# Mutating a minibinder against a mycobacterial haloacid dehalogenase

The starting design was a 67-residue minibinder, built from β-strands and a helix, with no reliably predicted position on its target, a type II haloacid dehalogenase from Mycobacterium. All structures and binding effects described here were computed, and none was measured in a laboratory.

Target sequence: MFDRRAVDAAAEDVFPGTGTTLIDTWRTRQFEYTWLRTLTGTYTNFWTITQDALEFAVQQSGLQLSPAGREQLMNSWLQLTPWPEAPAALHALKESGLHLAFLSDATTTMLDSWVTNAELEGVFDPHLSTDRVQAFKPDPAHTRWELMHSGFRAHKSPSAHTAAGTQPAPAHSATAHSG

Starting binder: MSDDDDDEAEVVLFDDGDIMLIIIKIKSSSISKALKYYKKFKKPFPNAKMELYIDDDYTYLTIYIKQ

In silico complex, binder last:
């Protein structure tokens, strides 16, 4: 939902000419830590993972990171903005009668900042952090069931065409048509 | 060579015999496509419950069809 351009800009400001390389390493390690700590049951929240991934990326790149630079890079994660088309699409979907819920792996502090800065208060019913259950999303459909408290349940389909006894693979050709 | 949409929607189907659940997975950078799919499915299934579930990277249009 939220564009990470603020983080990219902060990385280039702190490390001119090497910001893109730092960002690539930082985000790759950030993703690896969410996956690893989910698999090993050693949960830490996304803010902590982001800090740990930054320290790794700086060390691997041979860069020197000042305390002020570290603060600027970390604080850029509080300044994310929605994708340009998203506010208009979200309002149109809500006015169409859809119930809109947002679930994020970000901490509650991060998520609340993004929603406030984007002026999206009251658009989502609700917006929630997975930090409340101390687990990252392995599959958003599964996590959504646990957090939305819906009266319906997602069940393993007895007639699923894509999986027998395993998680369904993403559908490859569920586009409207092929020419 | 080009389609109208650069990002393909992924579709997941669950069916327990009573409820069919259709989940349309769309990149959140392309969330305007969710409005297209909502209108497309609302027409043949006007009484189906529909929800939009949004995460950091993906938007999920969920359609509940009672059989």
């Amino acid at each position: 939902m939220f564009d990470r351009r603020a983080v990219d800009a902060a990385a280039e400001d702190v490390f001119p000419g090497t910001g893109t390389t730092l960002i690539d390493t930082w985000r790759t390690r950030q993703f690896e830590y969410t996956w690893l700590r989910t698999l090993t049951g050693t949960y830490t929240n996304f803010w902590t993972i982001t800090q740990d991934a930054l320290e790794f990326a700086v060390q691997q790149s041979g860069l020197q990171l000042s305390p002020a630079g570290r603060e600027q890079l970390m604080n850029s994660w509080l300044q994310l903005t929605p994708w340009p088309e998203a506010p208009a699409a979200l309002h149109a979907l809500k006015e169409s009668g859809l119930h809109l819920a947002f679930l994020s792996d970000a901490t509650t502090t991060m998520l609340d900042s993004w929603v406030t800065n984007a002026e999206l208060e009251g658009v989502f019913d609700p917006h929630l952090s997975t930090d409340r259950v101390q687990a990252f999303k392995p599959d958003p459909a599964h996590t959504r069931w646990e957090l939305m408290h819906s009266g319906f349940r997602a069940h393993k389909s007895p007639s699923a065409h894509t999986a027998a006894g395993t998680q369904p693979a993403p559908a490859h050709s569920a586009t409207a048509h092929s020419g | 060579m080009s389609d109208d949409d650069d990002d393909e929607a992924e579709v997941v189907l669950f069916d327990d015999g009573d409820i069919m659940l259709i989940i349309i997975k769309i990149k959140s950078s392309s969330i305007s496509k969710a409005l297209k799919y909502y209108k497309k499915f609302k027409k043949p299934f006007p009484n189906a419950k529909m929800e939009l579930y949004i995460d950091d990277d993906y938007t999920y249009l969920t359609i509940y069809i009672k059989q």

Each variant was compared with the template, meaning the best design up to that point. Mutations always refer to the binder.

## D55N

D55N ranked lower than the starting design, which stayed the template. The mutation replaced a loop carboxylate with a neutral amide of similar size. Neither version had a dependable pose, so no contact could account for the drop.

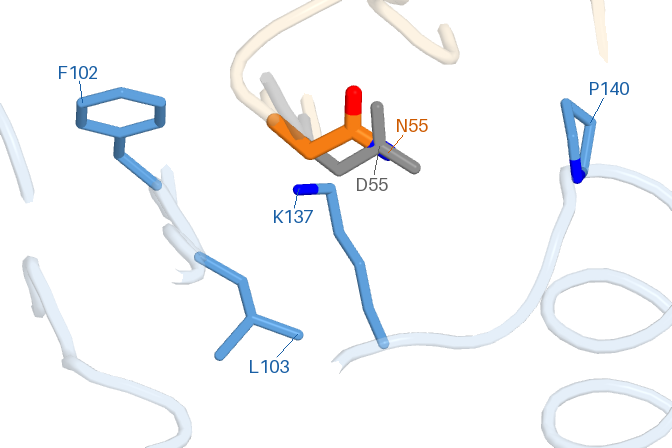
D55N near target F102, L103, K137 and P140, with the old side chain in gray, the new one in orange and target residues in blue. In every panel, a dashed line is a polar contact in that particular model; the text follows the consensus of the predictions, so the two can differ.

## E10D/I31L/D56Q/Y64L

E10D/I31L/D56Q/Y64L was also predicted to bind worse and was dropped. It changed the first and fourth strands, the helix and a loop at once. The binder still had no settled position, leaving the cause unknown.

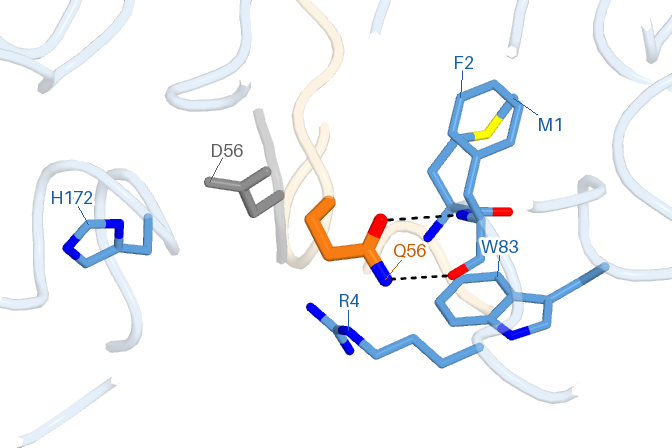
D56Q with target M1, F2, R4, W83 and H172, the old binder laid onto the new pose.

## F14E/S29E

Predicted affinity was higher with F14E/S29E, which became the template. A credible pose now appeared, with binder loop residue E29 against target W83 and first-strand E14 grazing target H161. Glutamate's methylene groups can lie along an indole ring, which may have helped, but neither mutation was tested alone.

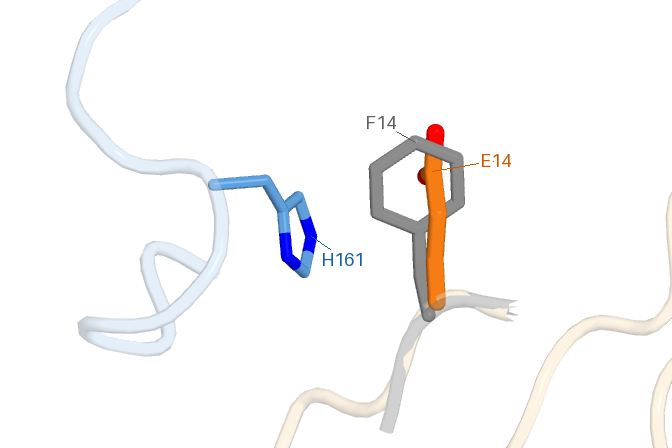
F14E near target H161, the old binder laid onto the new pose.

## E29K/Y58E

E29K/Y58E scored far below the template and was discarded. The first mutation reversed the charge of the residue resting on target W83, while the second added an acid at a fourth-strand position with no lasting target contact. The pose became unreliable, and either change could have been responsible.

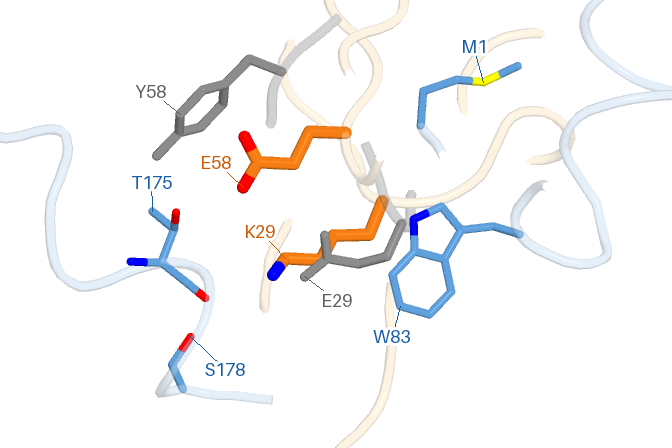
E29K/Y58E with target M1, W83, T175 and S178, the variant laid onto the earlier design's pose.

## I19Q/I31F

I19Q/I31F ranked far lower, so the template was unchanged. In the template, second-strand I19 lay against target F152, and helix residue I31 against target A86 and L90. The variant had no clear pose. A polar glutamine may have weakened the first hydrophobic contact, or a bulky ring may have fitted the second poorly.

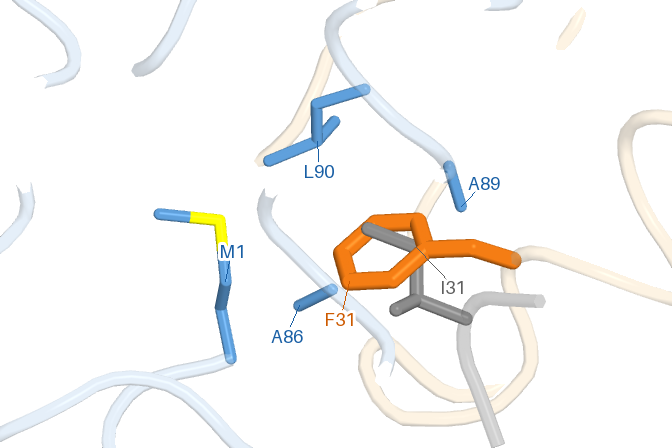
I31F beside target M1, A86, A89 and L90.

## L35R/E51W

L35R/E51W scored about level with the template and was not adopted. On the binder helix, R35 kept leucine's contacts with target A92 and L93 and added A89, plausibly through its long aliphatic stem. On the third strand, W51 lay against target H99, which glutamate had only brushed. The pose shifted, moving binder Y53 from target A101 to L103, and the added packing brought no net predicted gain.

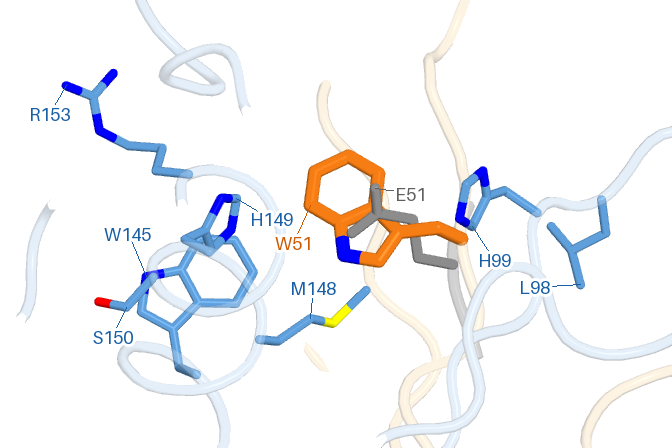
E51W among target L98, H99, W145, M148, H149, S150 and R153.

## D56S

D56S alone was predicted to bind far worse and was rejected. In the template, this loop aspartate packed and hydrogen-bonded with target S104, bonded to the backbone of D105 and formed a salt bridge with K137. Its own backbone also bonded to that of target M1. With serine, the pose was no longer dependable. The carboxylate's polar network therefore seemed to outweigh any repulsion from nearby target D105.

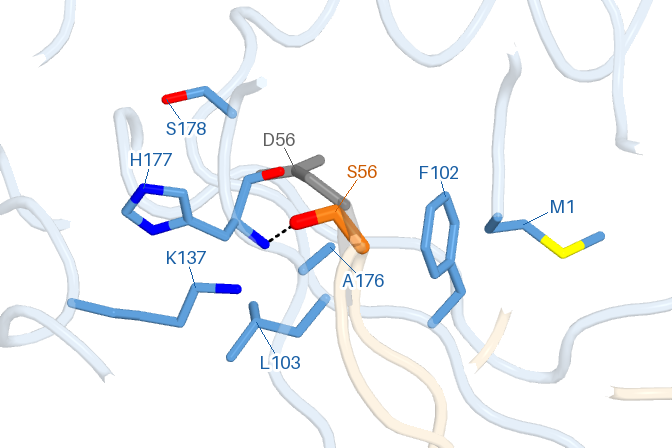
D56S with target M1, F102, L103, K137, A176, H177 and S178.

## Y38M/D55P

Y38M/D55P lowered predicted affinity and was not kept. Helix residue Y38 had covered target L93, S96 and L98 and hydrogen-bonded to the S96 backbone, while loop residue D55 had leaned on target K137. Methionine lacks the ring and hydroxyl, and proline removes a charge and constrains the backbone. Either could explain why no firm pose remained.

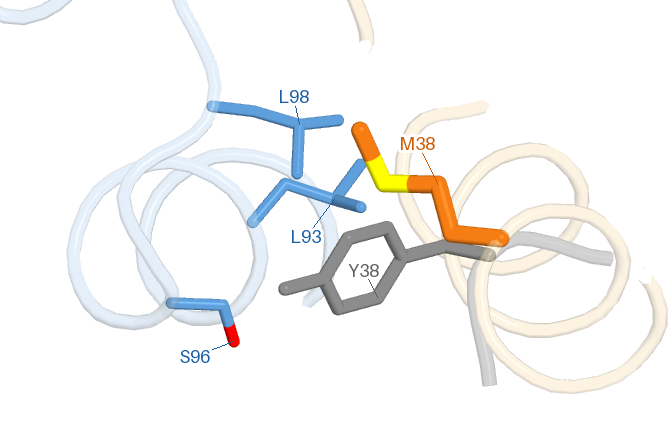
Y38M with target L93, S96 and L98, the variant laid onto the earlier design's pose.

## Y53L

Y53L scored above the template and replaced it. This third-strand tyrosine had touched target A101. In a shifted pose, leucine kept that contact and also reached target M148. As the only mutation, it earned the credit, perhaps because a smaller aliphatic group settles against this surface more easily than an aromatic ring.

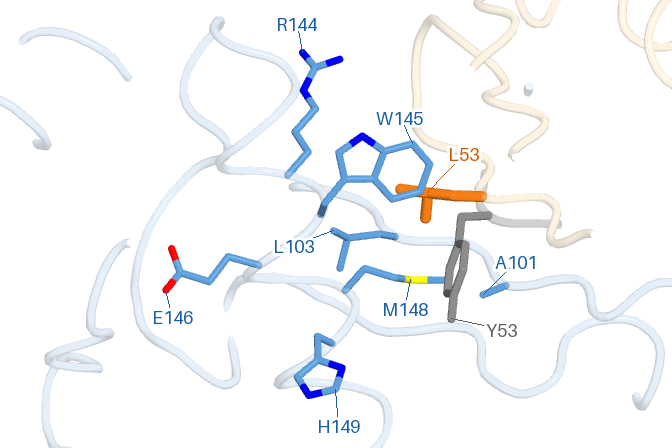
Y53L with target A101, L103, R144, W145, E146, M148 and H149.

## I54V/D57Y

I54V/D57Y ranked higher and was carried forward. Like isoleucine, third-strand V54 packed against target M1, F102 and F124 and made backbone hydrogen bonds with A101 and L103, pairing with the target's strand. Loop residue 57 lost its faint contact with target M1.

As the pose shifted, binder S28 traded packing on target M1 for a bond to its backbone, and binder I31 also reached it. Binder D56 lost its bond to that residue, and I23 left target W145. The gain may have come from this repositioning, since neither new side chain added a steady contact.

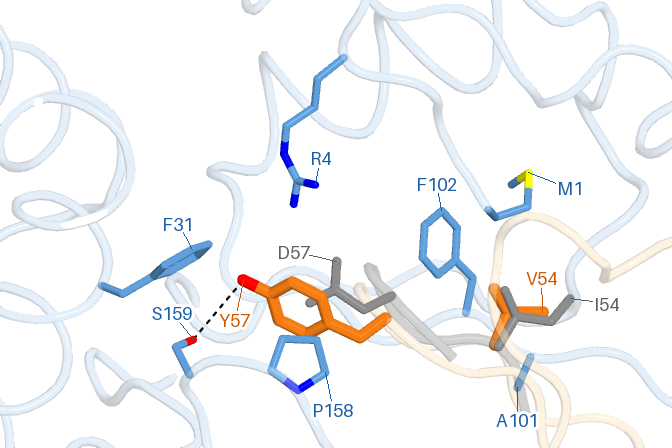
I54V/D57Y with target M1, R4, F31, A101, F102, P158 and S159.

## K25Y/I31V/L35E/D56E

Predicted affinity was far lower with K25Y/I31V/L35E/D56E, and the template stood. The pose moved, and on the helix V31 lost target M1, while E35 lost target A89 and A92 and kept only L93. E56 retained the aspartate's whole set of interactions. Second-strand Y25 skimmed target W145, and binder E51 settled against target H99. Poorer hydrophobic coverage by the helix was a plausible cause, although the longer acid at 56 could not be cleared.

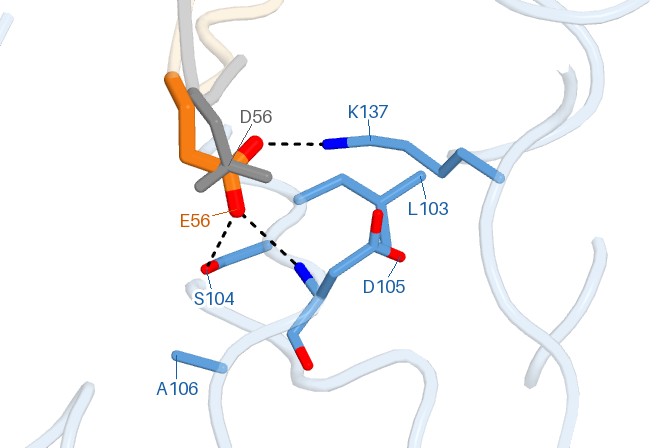
D56E with target L103, S104, D105, A106 and K137.

## E29F/L53F/Y57H/Y58H

E29F/L53F/Y57H/Y58H ranked far below the template and was set aside. Binder E29 had been resting on target W83, and L53 on target A101 and L147, while neither tyrosine had a persistent contact. The variant could not be placed with confidence. A penalty for restoring a ring at 53 would fit the Y53L result, but the other mutations obscured the cause.

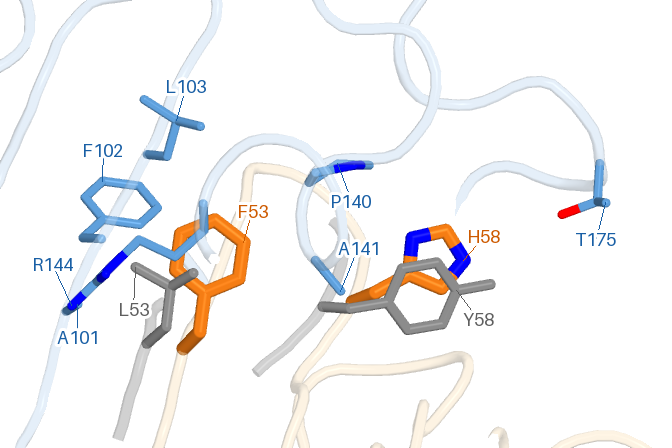
L53F and Y58H with target A101, F102, L103, P140, A141, R144 and T175.

## M1P/F45Y

M1P/F45Y was predicted to bind better and became the template. Both binder positions lay in loops, and neither held a contact with the target before or after. The pose shifted and binder I23 regained target W145, so any benefit was probably indirect.

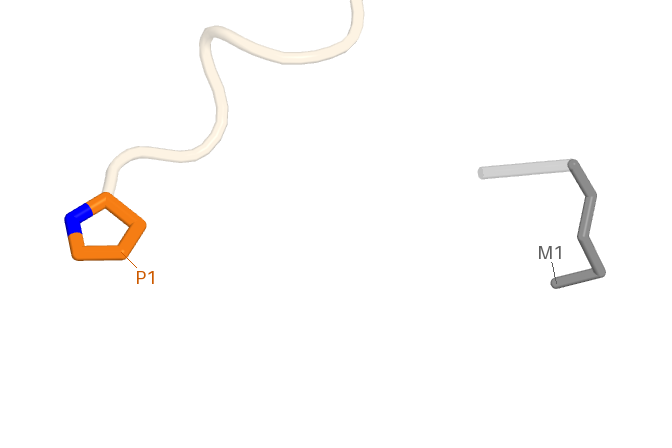
M1P, the old binder laid onto the new pose, with no target residue close enough to draw.

## E14Y/A34I

E14Y/A34I scored below the template and was not retained. Tyrosine lost the slight contact of E14 with target W145, and helix residue I34 only grazed target L93, as alanine had. In the altered pose, binder S28 and I31 both lost target M1, and L35 lost target A92. The larger side chains added no packing and may have unseated the helix.

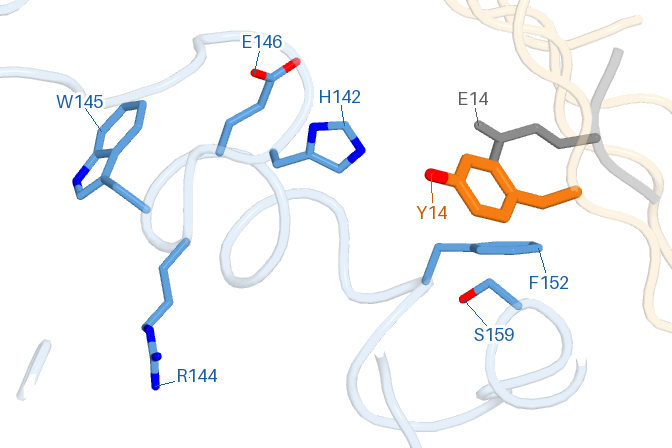
E14Y with target H142, R144, W145, E146, F152 and S159.

## Y38I/E51D

Y38I/E51D ranked lower and was dropped. I38 kept target L98 but lost L93, S96 and the hydrogen bond to the S96 backbone. D51, like glutamate, made only glancing contacts.

The pose shifted, separating binder S28 and I31 from target M1, and binder L52 from target L98. In exchange, binder A34 met target L93, M50 met target L98, and D56 regained its backbone bond to target M1. Together with Y38M, this suggested that tyrosine's broad ring suited position 38, though neither replacement was isolated.

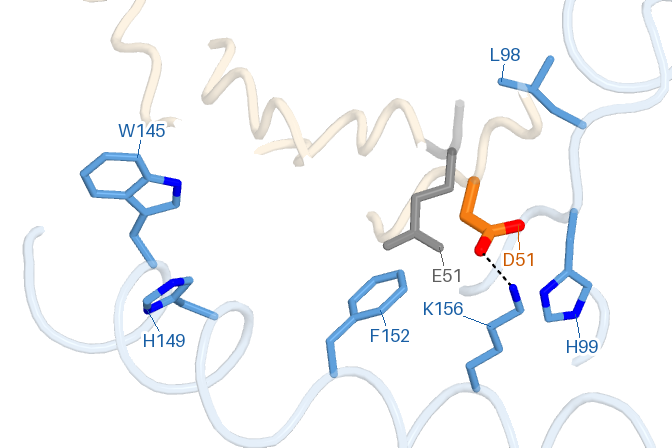
E51D with target L98, H99, W145, H149, F152 and K156.

## S30F/S32G/L35Y/L52V

Predicted affinity was higher with S30F/S32G/L35Y/L52V, making it the template. Loop position 30 stayed clear of the target. On the helix, G32 only brushed target E85, A86 and A89, where serine had packed against E85, and Y35 covered target A92 and L93 as leucine had. Third-strand V52 kept the backbone bonds to target H99 and A101 and the packing on L100.

Binder residues 52 and 61 gave up target L98, which M50 now touched. Binder I23 left target W145, and Y38 lost its hydrogen bond. These contacts did not clearly explain the gain. Valine's preference for strands may have contributed, but no single mutation could be credited.

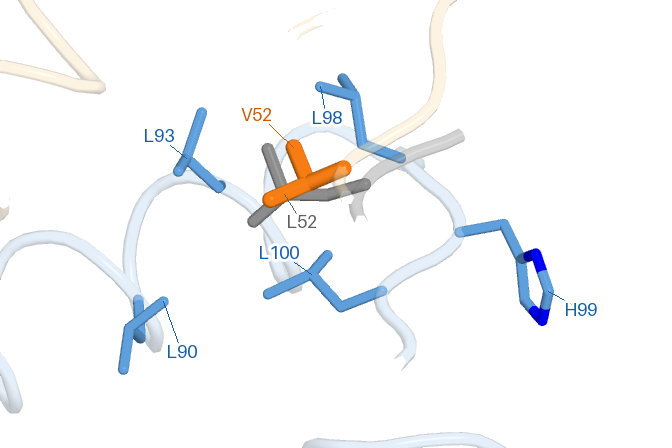
L52V with target L90, L93, L98, H99 and L100.

## L21E

L21E ranked about the same, and the template was retained. This second-strand leucine had no stable target contact, and glutamate merely skimmed target H149 and H172. The pose shifted and binder Y60 met target R144. The position seemed peripheral enough to accept a charge.

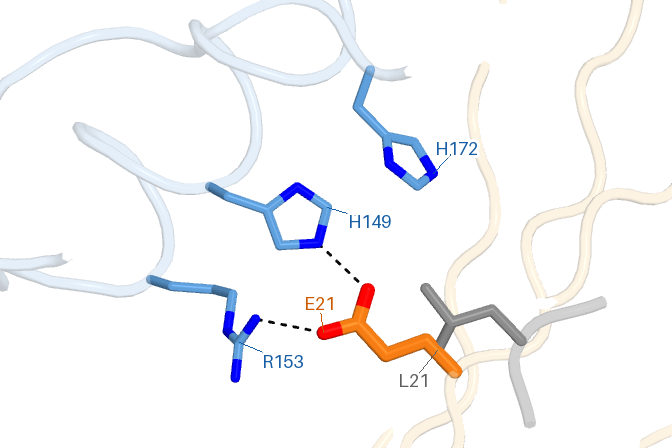
L21E with target H149, R153 and H172.

## The best design and what this target favors

The best design carried F14E/S29E, Y53L, I54V/D57Y, M1P/F45Y and S30F/S32G/L35Y/L52V. It was predicted to bind far better than the start, with a confidently modelled interface.

Final binder: PSDDDDDEAEVVLEDDGDIMLIIIKIKSEFIGKAYKYYKKFKKPYPNAKMEVLVDDYYTYLTIYIKQ

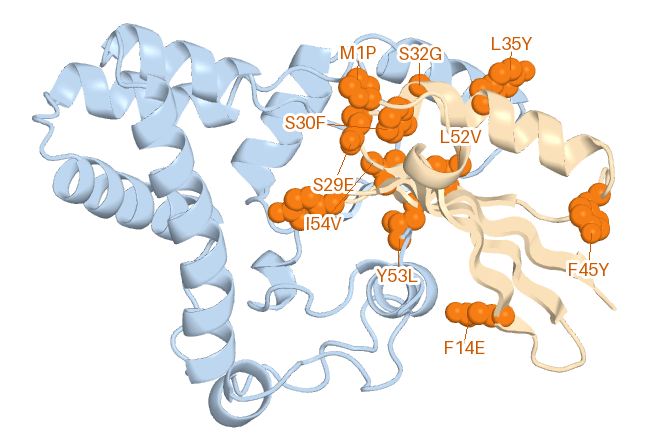
The whole final complex, with the target in pale blue, the binder in pale orange and side chains that differ from the start as orange spheres.

The predictions favored a binder strand paired with the target backbone at H99, A101 and L103, carrying compact aliphatic side chains. Binder V52 lay on target L100, L53 on A101, and V54 on M1, F102 and F124. Just beyond that strand, binder D56 bonded to target S104 and the D105 backbone. Its salt bridge to K137 was absent from the final model, but aspartate remained the best-supported choice.

They also favored hydrophobic coverage by the binder helix: I31 on target M1, W83, A86 and L90, Y35 on A92 and L93, and Y38 on L93, S96 and L98. Around this core, binder S28 and E29 engaged target W83, E51 hydrogen-bonded to target H149, and M50, Y57 and Y60 touched target L98, F31 and P140, respectively.

The clearest things to avoid were serine at binder position 56 and a return to tyrosine at 53. Replacing E29, I31 or Y38, or putting an acid at 35, also accompanied lower predicted affinity, but always alongside other mutations, so those cautions were less certain.